Redesigning a two-helix minibinder against a Gcp-like domain

The target is a Gcp-like domain-containing protein from Mollicutes, and the sequence used here may be only one domain of it. Proteins of this family are best known for their part in modifying transfer RNA.

Target sequence: MNLFIDTTNWKLIYLLEKDNQIIDSLIILNNKKLSDIAILKLEEFLKNNNLTLNDLKAFYLTIGPGSYTGVRVGLTIVKTLKVLNNNFDVFIINSLLYQAGSNKIISCIDARSNKYYVSVYNNAKQLLDISLIDQDQINNLINQYQDYKLVNDYQFDYLKHYLDLKKHFIKIDDDNKLNPLYIKSFI

The site is mostly helical. Its greasy patches come from I39, L40, L42, L53, V73, T80, V83 and L84, while E43, R72 and K79 supply charge, Y68 offers an aromatic ring with a hydroxyl, and N179 sits in a loop at the edge. The binder is a 63-residue minibinder that meets this surface with two helices.

Starting binder sequence: DEELERKIARALRKIHLEIMKEFKKVDGFESEKEVEKRLLKELKKDLDKIFEEHEKKERRKRQ

Computed backbone of the complex, before any changes:
């Protein structure tokens, strides 16, 4: 059994998966209290599926960009579970790629203050380093990538994108490397 | 053991919530790492105690 966790963008997403099939999902939209409920909801989700932590062989996790608190909720869940039991693998992906799926996408996540975290993807291949840009710079990307769809609302098929991208997650063997995504600012 | 599972779940939730609360009080990645290190060490201590108490219970049942 594998568990996917995304808490990065004001949503709680748990996907239970085995052999590339979604067994169950829990999706809670637009919740600002994710830190209060996330581990309780995980306990309920596993219990409803007659599972314990020992039944999970791998965690698949998004590491941002997203809300400051939201990115850290998912990371902290995995880190606390590693203290209890370290018999599972950890795989990570960024939230911009998760939003893009396997499509041709200009992927944007609101960074507040009229700024966006942005990258460009074609079939999970990153074409542009992830960066923080001003809203008016997005038009330049649209002009440069004319056959790409702009997505900026974190609304997509959460189950399909996970399954399509599963092979593109990166395994983390060193706990010191399990960190929020660092985004370099060119100021 | 349902009692054991409840104690483990409570310890995990307590520490997770405390880490998230402490993140709001500190500034910067390195300070967050210090919070995590301290509180995850506390979690380990709490879990060791829970398992030790459970082991003593199971030995008494076998005697």
């Amino acid at each position: 059994m594998n568990l996917f966790i995304d808490t990065t963008n004001w949503k709680l997403i748990y996907l239970l998966e085995k052999d590339n099939q979604i067994i169950d999902s829990l999706i809670i939209l637009n919740n600002k209290k994710l830190s209060d409920i996330a581990i309780l909801k995980l306990e309920e989700f596993l219990k409803n599926n007659n599972l314990t932590l020992n039944d999970l062989k791998a965690f698949y996790l998004t590491i941002g960009p997203g809300s400051y608190t939201g990115v850290r909720v998912g990371l902290t869940i995995v880190k606390t579970l590693k203290v209890l039991n370290n018999n599972f693998d950890v795989f990570i992906i960024n939230s911009l790629l998760y939003q893009a799926g396997s499509n041709k996408i200009i992927s944007c996540i609101d960074a507040r203050s009229n700024k966006y975290y942005v990258s460009v993807y074609n079939n999970a291949k990153q074409l542009l380093d992830i960066s923080l840009i001003d809203q008016d710079q997005i038009n330049n990307l649209i002009n440069q990538y004319q056959d790409y769809k702009l997505v900026n609302d974190y609304q997509f098929d959460y189950l399909k994108h996970y399954l399509d991208l599963k092979k593109h997650f990166i395994k983390i063997d060193d706990d010191n490397k399990l960190n929020p995504l660092y985004i370099k600012s060119f100021i | 053991d349902e009692e054991l599972e409840r104690k483990i779940a409570r310890a995990l939730r307590k520490i997770h919530l405390e880490i998230m609360k402490e993140f709001k009080k500190v500034d910067g990645f390195e300070s967050e790492k210090e919070v995590e290190k301290r509180l995850l060490k506390e979690l380990k201590k709490d879990l060791d105690k829970i398992f030790e108490e459970h082991e003593k219970k199971e030995r008494r049942k076998r005697q």

In the starting model, binder residues I8, L12, L40, L43, L47 and F51 cover the greasy end around T80, V83 and L84. M20 and F23 lie near R72, E32 pairs with R72 and Y68, and E36 pairs with K79. The reported increases, decreases and neutral effects are all computational estimates, as are the structures. Each candidate below was compared with the template, meaning the best design up to that point.

1. The first candidate carried the mutations L17M, F23L and F51L, all on the binder's hydrophobic side chains. The modelled interface was essentially unchanged, so the template stayed. M17 kept only a light touch on target S35 and D36, L23 still lay against R72, and L51 lost F51's contact with L84. Binder R13 gained a salt bridge with E43, while L12 lost L84. These small gains and losses may simply have offset one another.

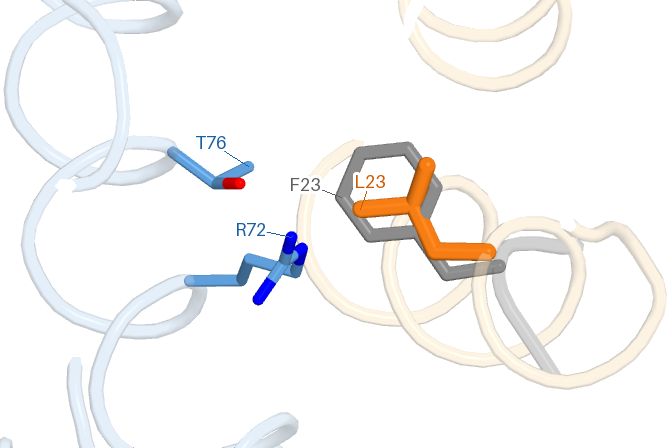
Close-up of F23L near target residues R72 and T76, with the old side chain gray, the new one orange and the target blue. In every panel, a dashed line is a polar contact in that particular model; only those that persist from model to model count as bonds in the text.

2. The next candidate had a single mutation, S31G, in the second helix. The modelled interface improved, and G31 was carried forward in the template. Neither S31 nor G31 touched the target. Nearby, E32 added contact with Y68, and H16 gained V73 but lost S35. Glycine usually makes a helix more flexible, so the benefit is not obvious, and these contacts do not settle its cause.

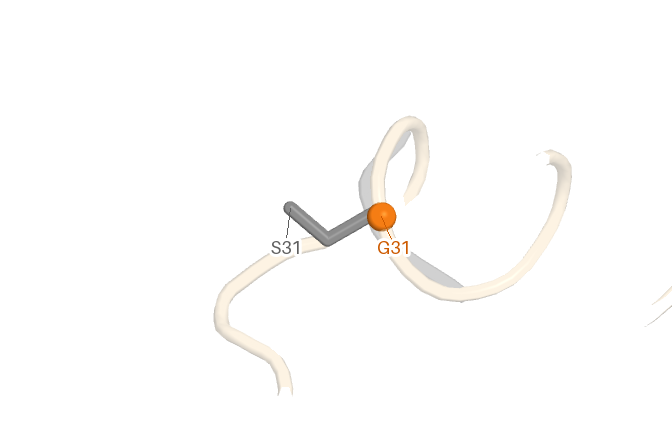
Close-up of S31G, with no target residue close enough to be drawn.

3. E32Q, E36D and L43Q came together in the second helix. The modelled interface deteriorated sharply, and the template stayed. There, E32 hydrogen-bonds to Y68 and forms a salt bridge with R72, E36 pairs with K79, and L43 rests on T80 and V83. The candidate could not be placed reliably, so its new contacts are unknown. Losing a charge opposite R72 and putting a polar group among greasy neighbours are both plausible causes.

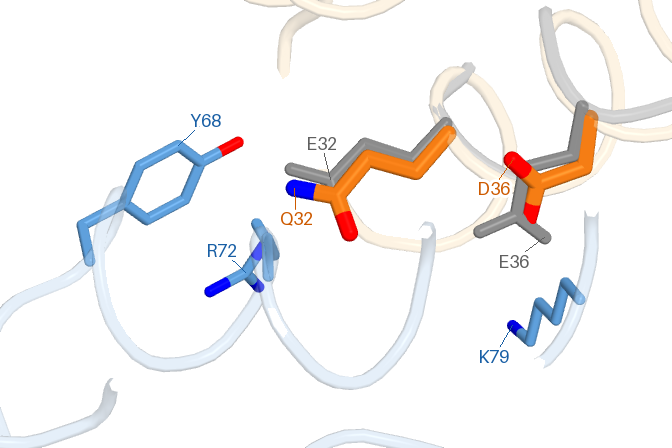
Close-up of E32Q and E36D laid onto the template's pose, near target residues Y68, R72 and K79.

4. L12Q, L43F and L47M changed three leucines facing the greasy end of the site. The modelled interface deteriorated, leaving the template in place. Q12 gained a hydrogen bond to T80 and touched I39 and L84, and F43 reached L84 as well as T80 and V83. However, M47 lost V83, F51 lost L84 and L17 lost D36. The new contacts apparently did not repay those losses, though the three mutations cannot be separated.

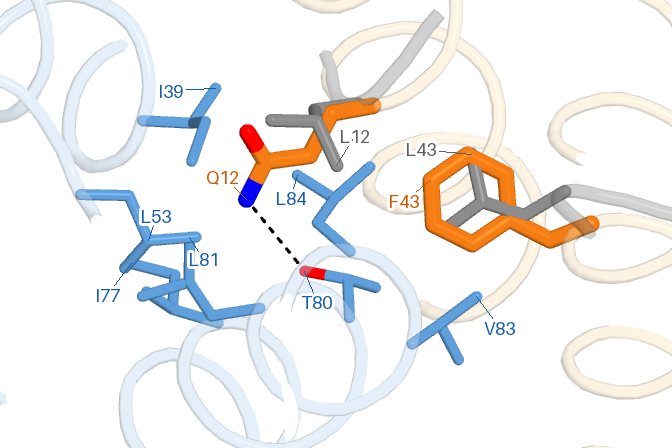
Close-up of L12Q and L43F near target residues I39, T80, V83 and L84.

5. L12M was tested alone. The modelled interface deteriorated, so L12 remained in the template. On paper the swap looked generous: M12 kept T80 and L84 and added L53 and L81. The only listed loss was F29's contact with N179, at the far edge of the site. Methionine is more flexible than leucine, which may carry a cost, but the contacts alone do not explain the result.

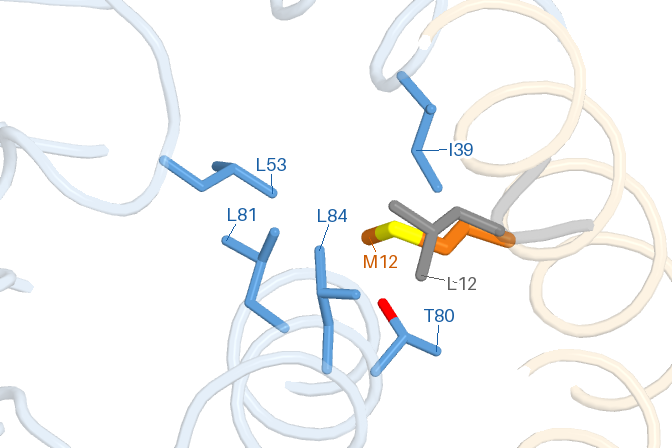
Close-up of L12M near target residues L53, T80, L81 and L84.

6. This candidate combined A9R, L17T and L47V. The modelled interface deteriorated, and none of the three was kept. R9 formed a salt bridge with target E43, where A9 had only rested against it, and R13 formed another. Against that, T17 lost D36, V47 kept L84 but lost V83, and F51 lost L84. The shorter side chains at 17 and 47 probably gave up useful contact, despite the added charge pairing.

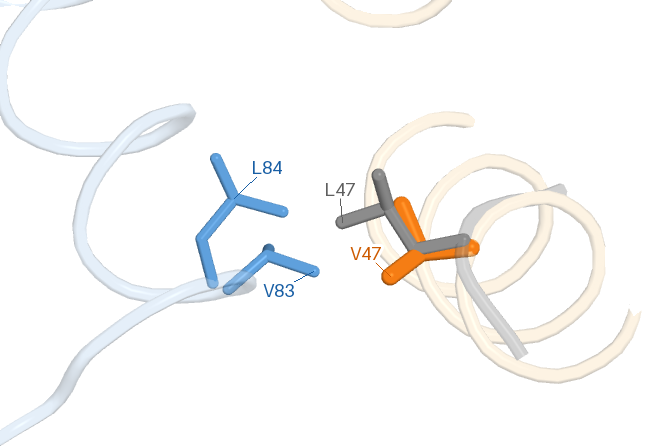
Close-up of L47V near target residues V83 and L84.

7. E32I, L40Y and L43V all fell on the second helix. The modelled interface deteriorated sharply, and the template was retained. Its E32 holds Y68 and R72, L40 covers K79, T80 and V83, and L43 covers T80 and V83. No dependable placement emerged for the candidate, so its contacts cannot be compared. Isoleucine cannot make the charged pairing with R72, which is one likely contributor among the three.

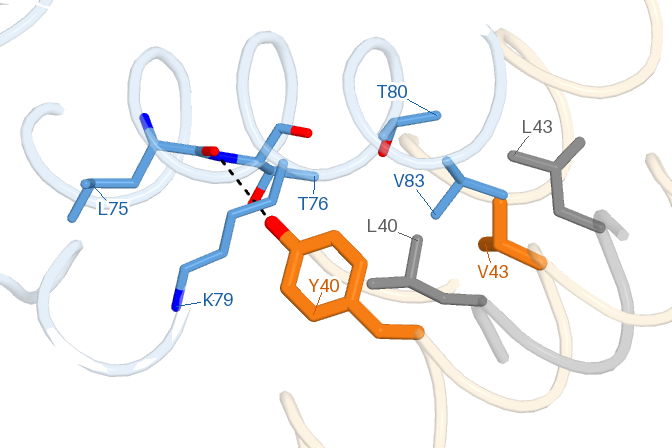
Close-up of L40Y and L43V near target residues K79, T80 and V83.

8. E2D, F23V and K33N were combined across both helices. The modelled interface deteriorated sharply, and the template stood. V23 made only slight contact with R72, where F23 had rested firmly. N33 exchanged K33's hydrogen bond with N179 for one with R72, and E32 no longer lay against R72. The smaller V23 probably covers R72 less well, but the share owed to each mutation is unknown.

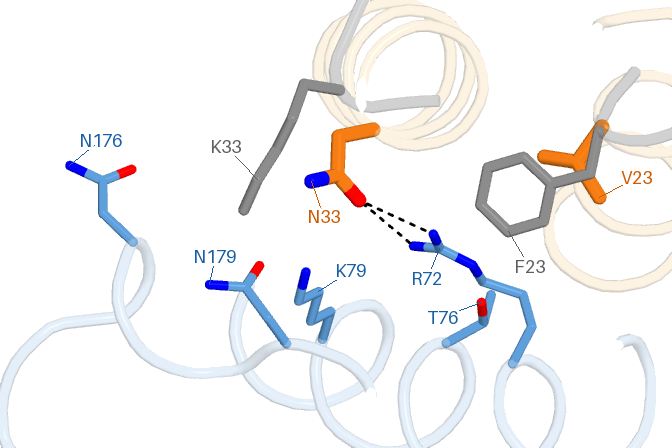
Close-up of K33N and F23V near target residues R72, K79 and N179.

9. E5R, I8R and L12K placed three positive charges along the first helix. The modelled interface deteriorated sharply, and the template was unchanged. In the template, I8 sits on L84, L12 sits on T80 and L84, and E5 makes slight contact with T52. The candidate had no trustworthy placement. Burying charge against a leucine such as L84 is generally unfavourable, which could explain much of the drop.

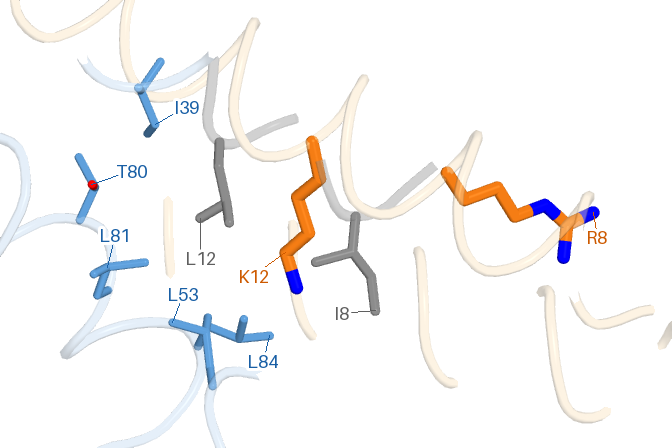
Close-up of L12K and I8R laid onto the template's pose, near target residues T80 and L84.

10. L17I, E32M and L43I were tried together. The modelled interface deteriorated sharply, so all three template residues stayed. L17 had touched D36, E32 had bonded to Y68 and R72, and L43 had covered T80 and V83. Again the candidate's position was too uncertain to read contacts from. Methionine carries no charge to answer R72, a plausible weakness, but this combination cannot isolate it.

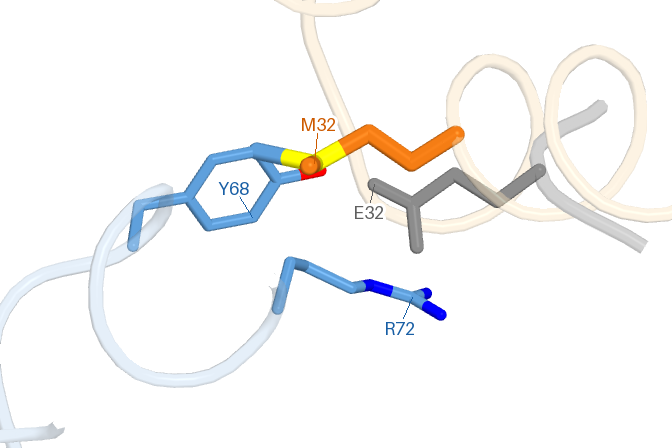
Close-up of E32M near target residues Y68 and R72.

11. F23M was a single mutation on the first helix. The modelled interface deteriorated, and F23 was kept. Both side chains lay against R72, and no other contact changed. Losing the aromatic ring is a tempting explanation, yet F23L was tolerated within the first candidate, so the contacts leave this result open.

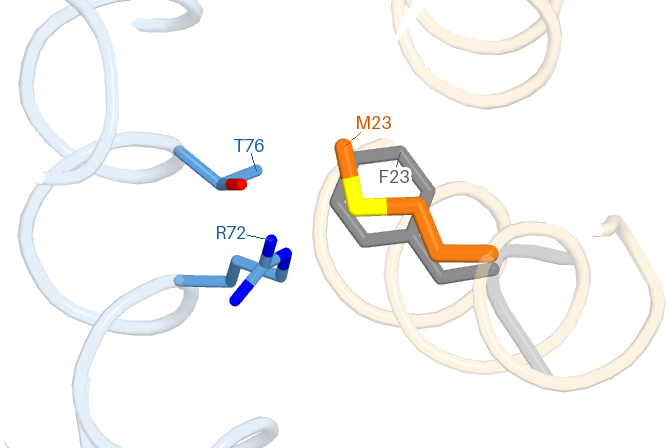
Close-up of F23M near target residues R72 and T76.

12. E5G removed a whole side chain near the start of the first helix. The modelled interface held level, and the template kept E5. The only contact lost was E5's slight touch on T52. With so little there to lose, a neutral result is unsurprising.

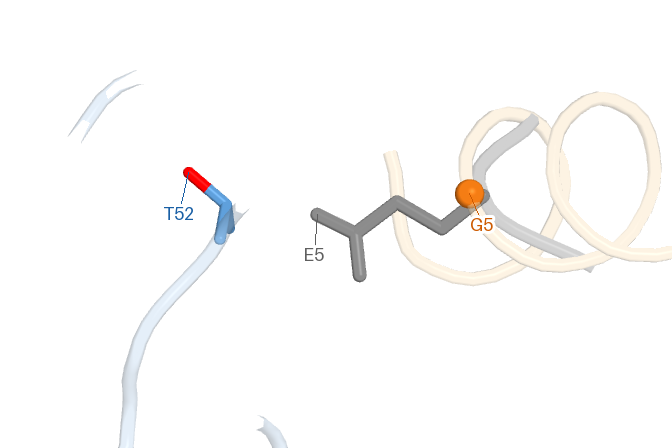
Close-up of E5G near target residue T52.

13. E2D shortened an acidic side chain while keeping its charge. The modelled interface deteriorated, and E2 stayed. Neither version had a steady contact with the target. Further along the helix, L12 lost L84 and L17 lost D36, but how so small a mutation would cause this is unclear.

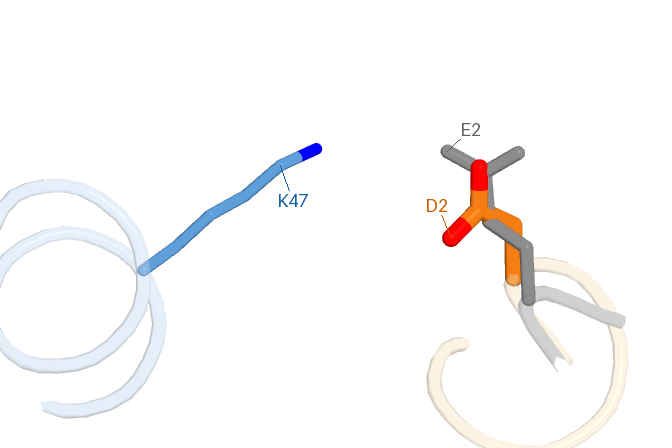
Close-up of E2D near target residue K47.

14. M20T was also tested alone. The modelled interface deteriorated sharply, and M20 stayed in the template. M20 had spanned S35, R72, V73 and T76, whereas T20 reached only S35. Threonine is shorter and more polar, so it probably leaves much of this surface uncovered.

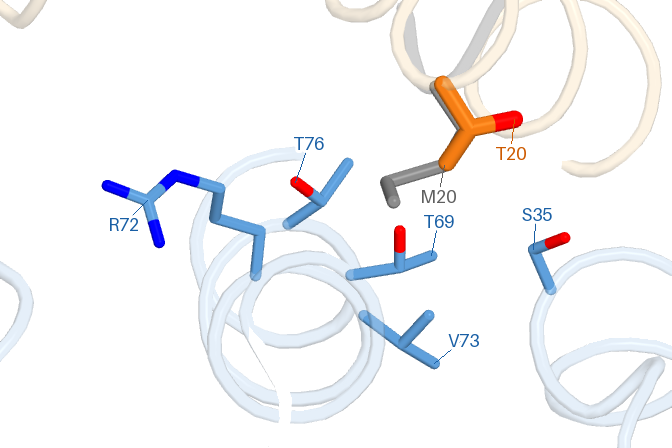
Close-up of M20T near target residues S35, R72, V73 and T76.

15. E32M was now tried by itself. The modelled interface deteriorated sharply, and E32 was retained. M32 still rested on Y68 and R72, but the hydrogen bond and salt bridge were gone. K33 and F29 also lost N179, while F29 picked up Y182 and R13 picked up L40. Because contact by shape survived, the missing charge is the likeliest reason.

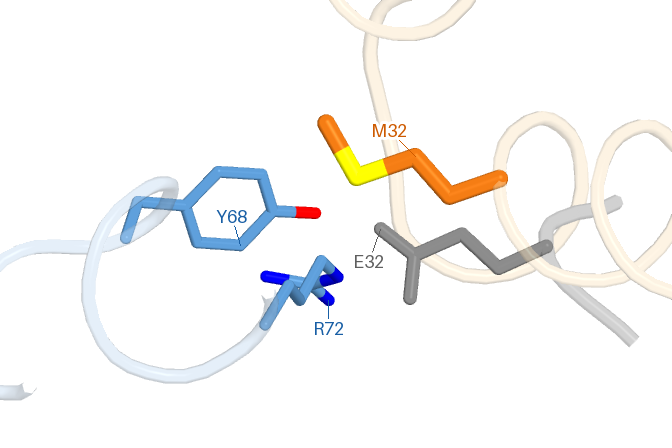
Close-up of E32M near target residues Y68 and R72.

16. L4H, A9F and R13N changed the first helix. The modelled interface improved greatly, and all three mutations entered the template. A9 had touched only E43, while F9 also reached L42 and L53. N13 kept I39 and added L40, and E5 now rested on T52 and hydrogen-bonded to the backbone of L53. H4, like L4, touched nothing. L12 lost L84 and L17 lost D36. The larger F9 plausibly helped by filling space, but the three were never separated.

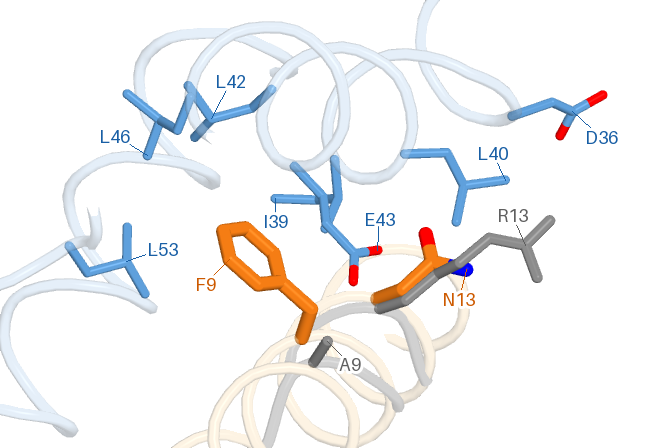
Close-up of A9F and R13N near target residues I39, L40, L42, E43 and L53.

17. F9M, I19E and F23I were made on that new template. The modelled interface deteriorated sharply, and F9, I19 and F23 stayed. M9 kept E43 and L53 but lost L42. E19 still lay against T76, and I23 against R72. H16 gained hydrogen bonds to T76 and the backbone of S35, but lost its packing against T76. A poorer fit at position 9 may have contributed, alongside the other two mutations.

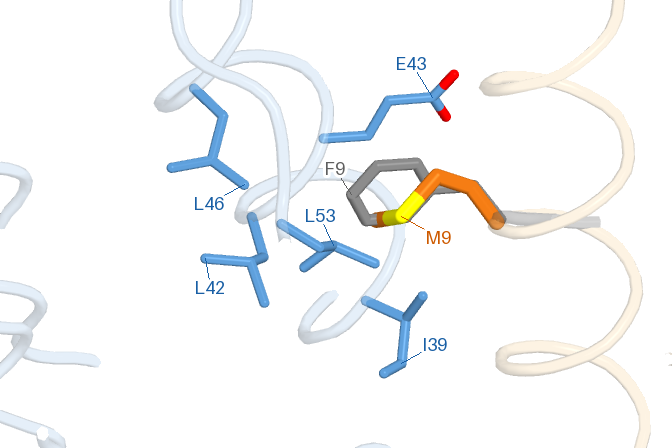
Close-up of F9M near target residues L42, E43 and L53.

The best design overall is therefore the candidate with L4H, A9F and R13N added to S31G, predicted to be far better than the starting binder.

Final binder sequence: DEEHERKIFRALNKIHLEIMKEFKKVDGFEGEKEVEKRLLKELKKDLDKIFEEHEKKERRKRQ

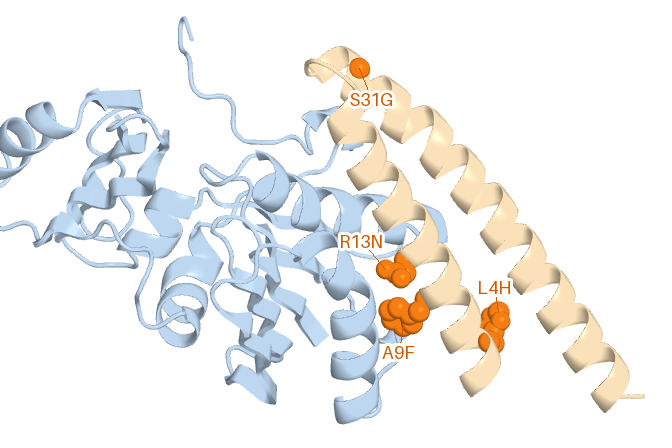
The whole final complex, with the target pale blue, the binder pale orange and the side chains that differ from the start shown as orange spheres.

What this target wants from a binder, as far as the predictions go, is a greasy face with a few well-placed charges. The clearest position is 32, which favors glutamate for R72 and Y68: methionine alone was much worse, and every combination that replaced E32 also fell sharply. Position 20 favors a long, hydrophobic side chain such as methionine across R72 and V73, since threonine alone failed there.

Toward T80, V83 and L84, the predictions favor leucine at 12, 40, 43 and 47. Only L12M was tested singly, so the case for the other three is weaker. Lysine at 12 and arginine at 8 appeared together in a poor candidate, a reason to avoid positive charge there. At 9, a large aromatic looks promising against L42 and L53, though its benefit was never isolated from L4H and R13N. Phenylalanine at 23 is the safer choice beside R72, although leucine was tolerated in one combination. Glutamate at 36 suits K79, but its replacement was tested only in company.

Finally, residues away from the contacts still matter: S31G helped and E2D hurt, neither for a visible reason. Position 5 tolerated glycine before F9 arrived, but E5 makes more contact in the final model, so that freedom may no longer hold.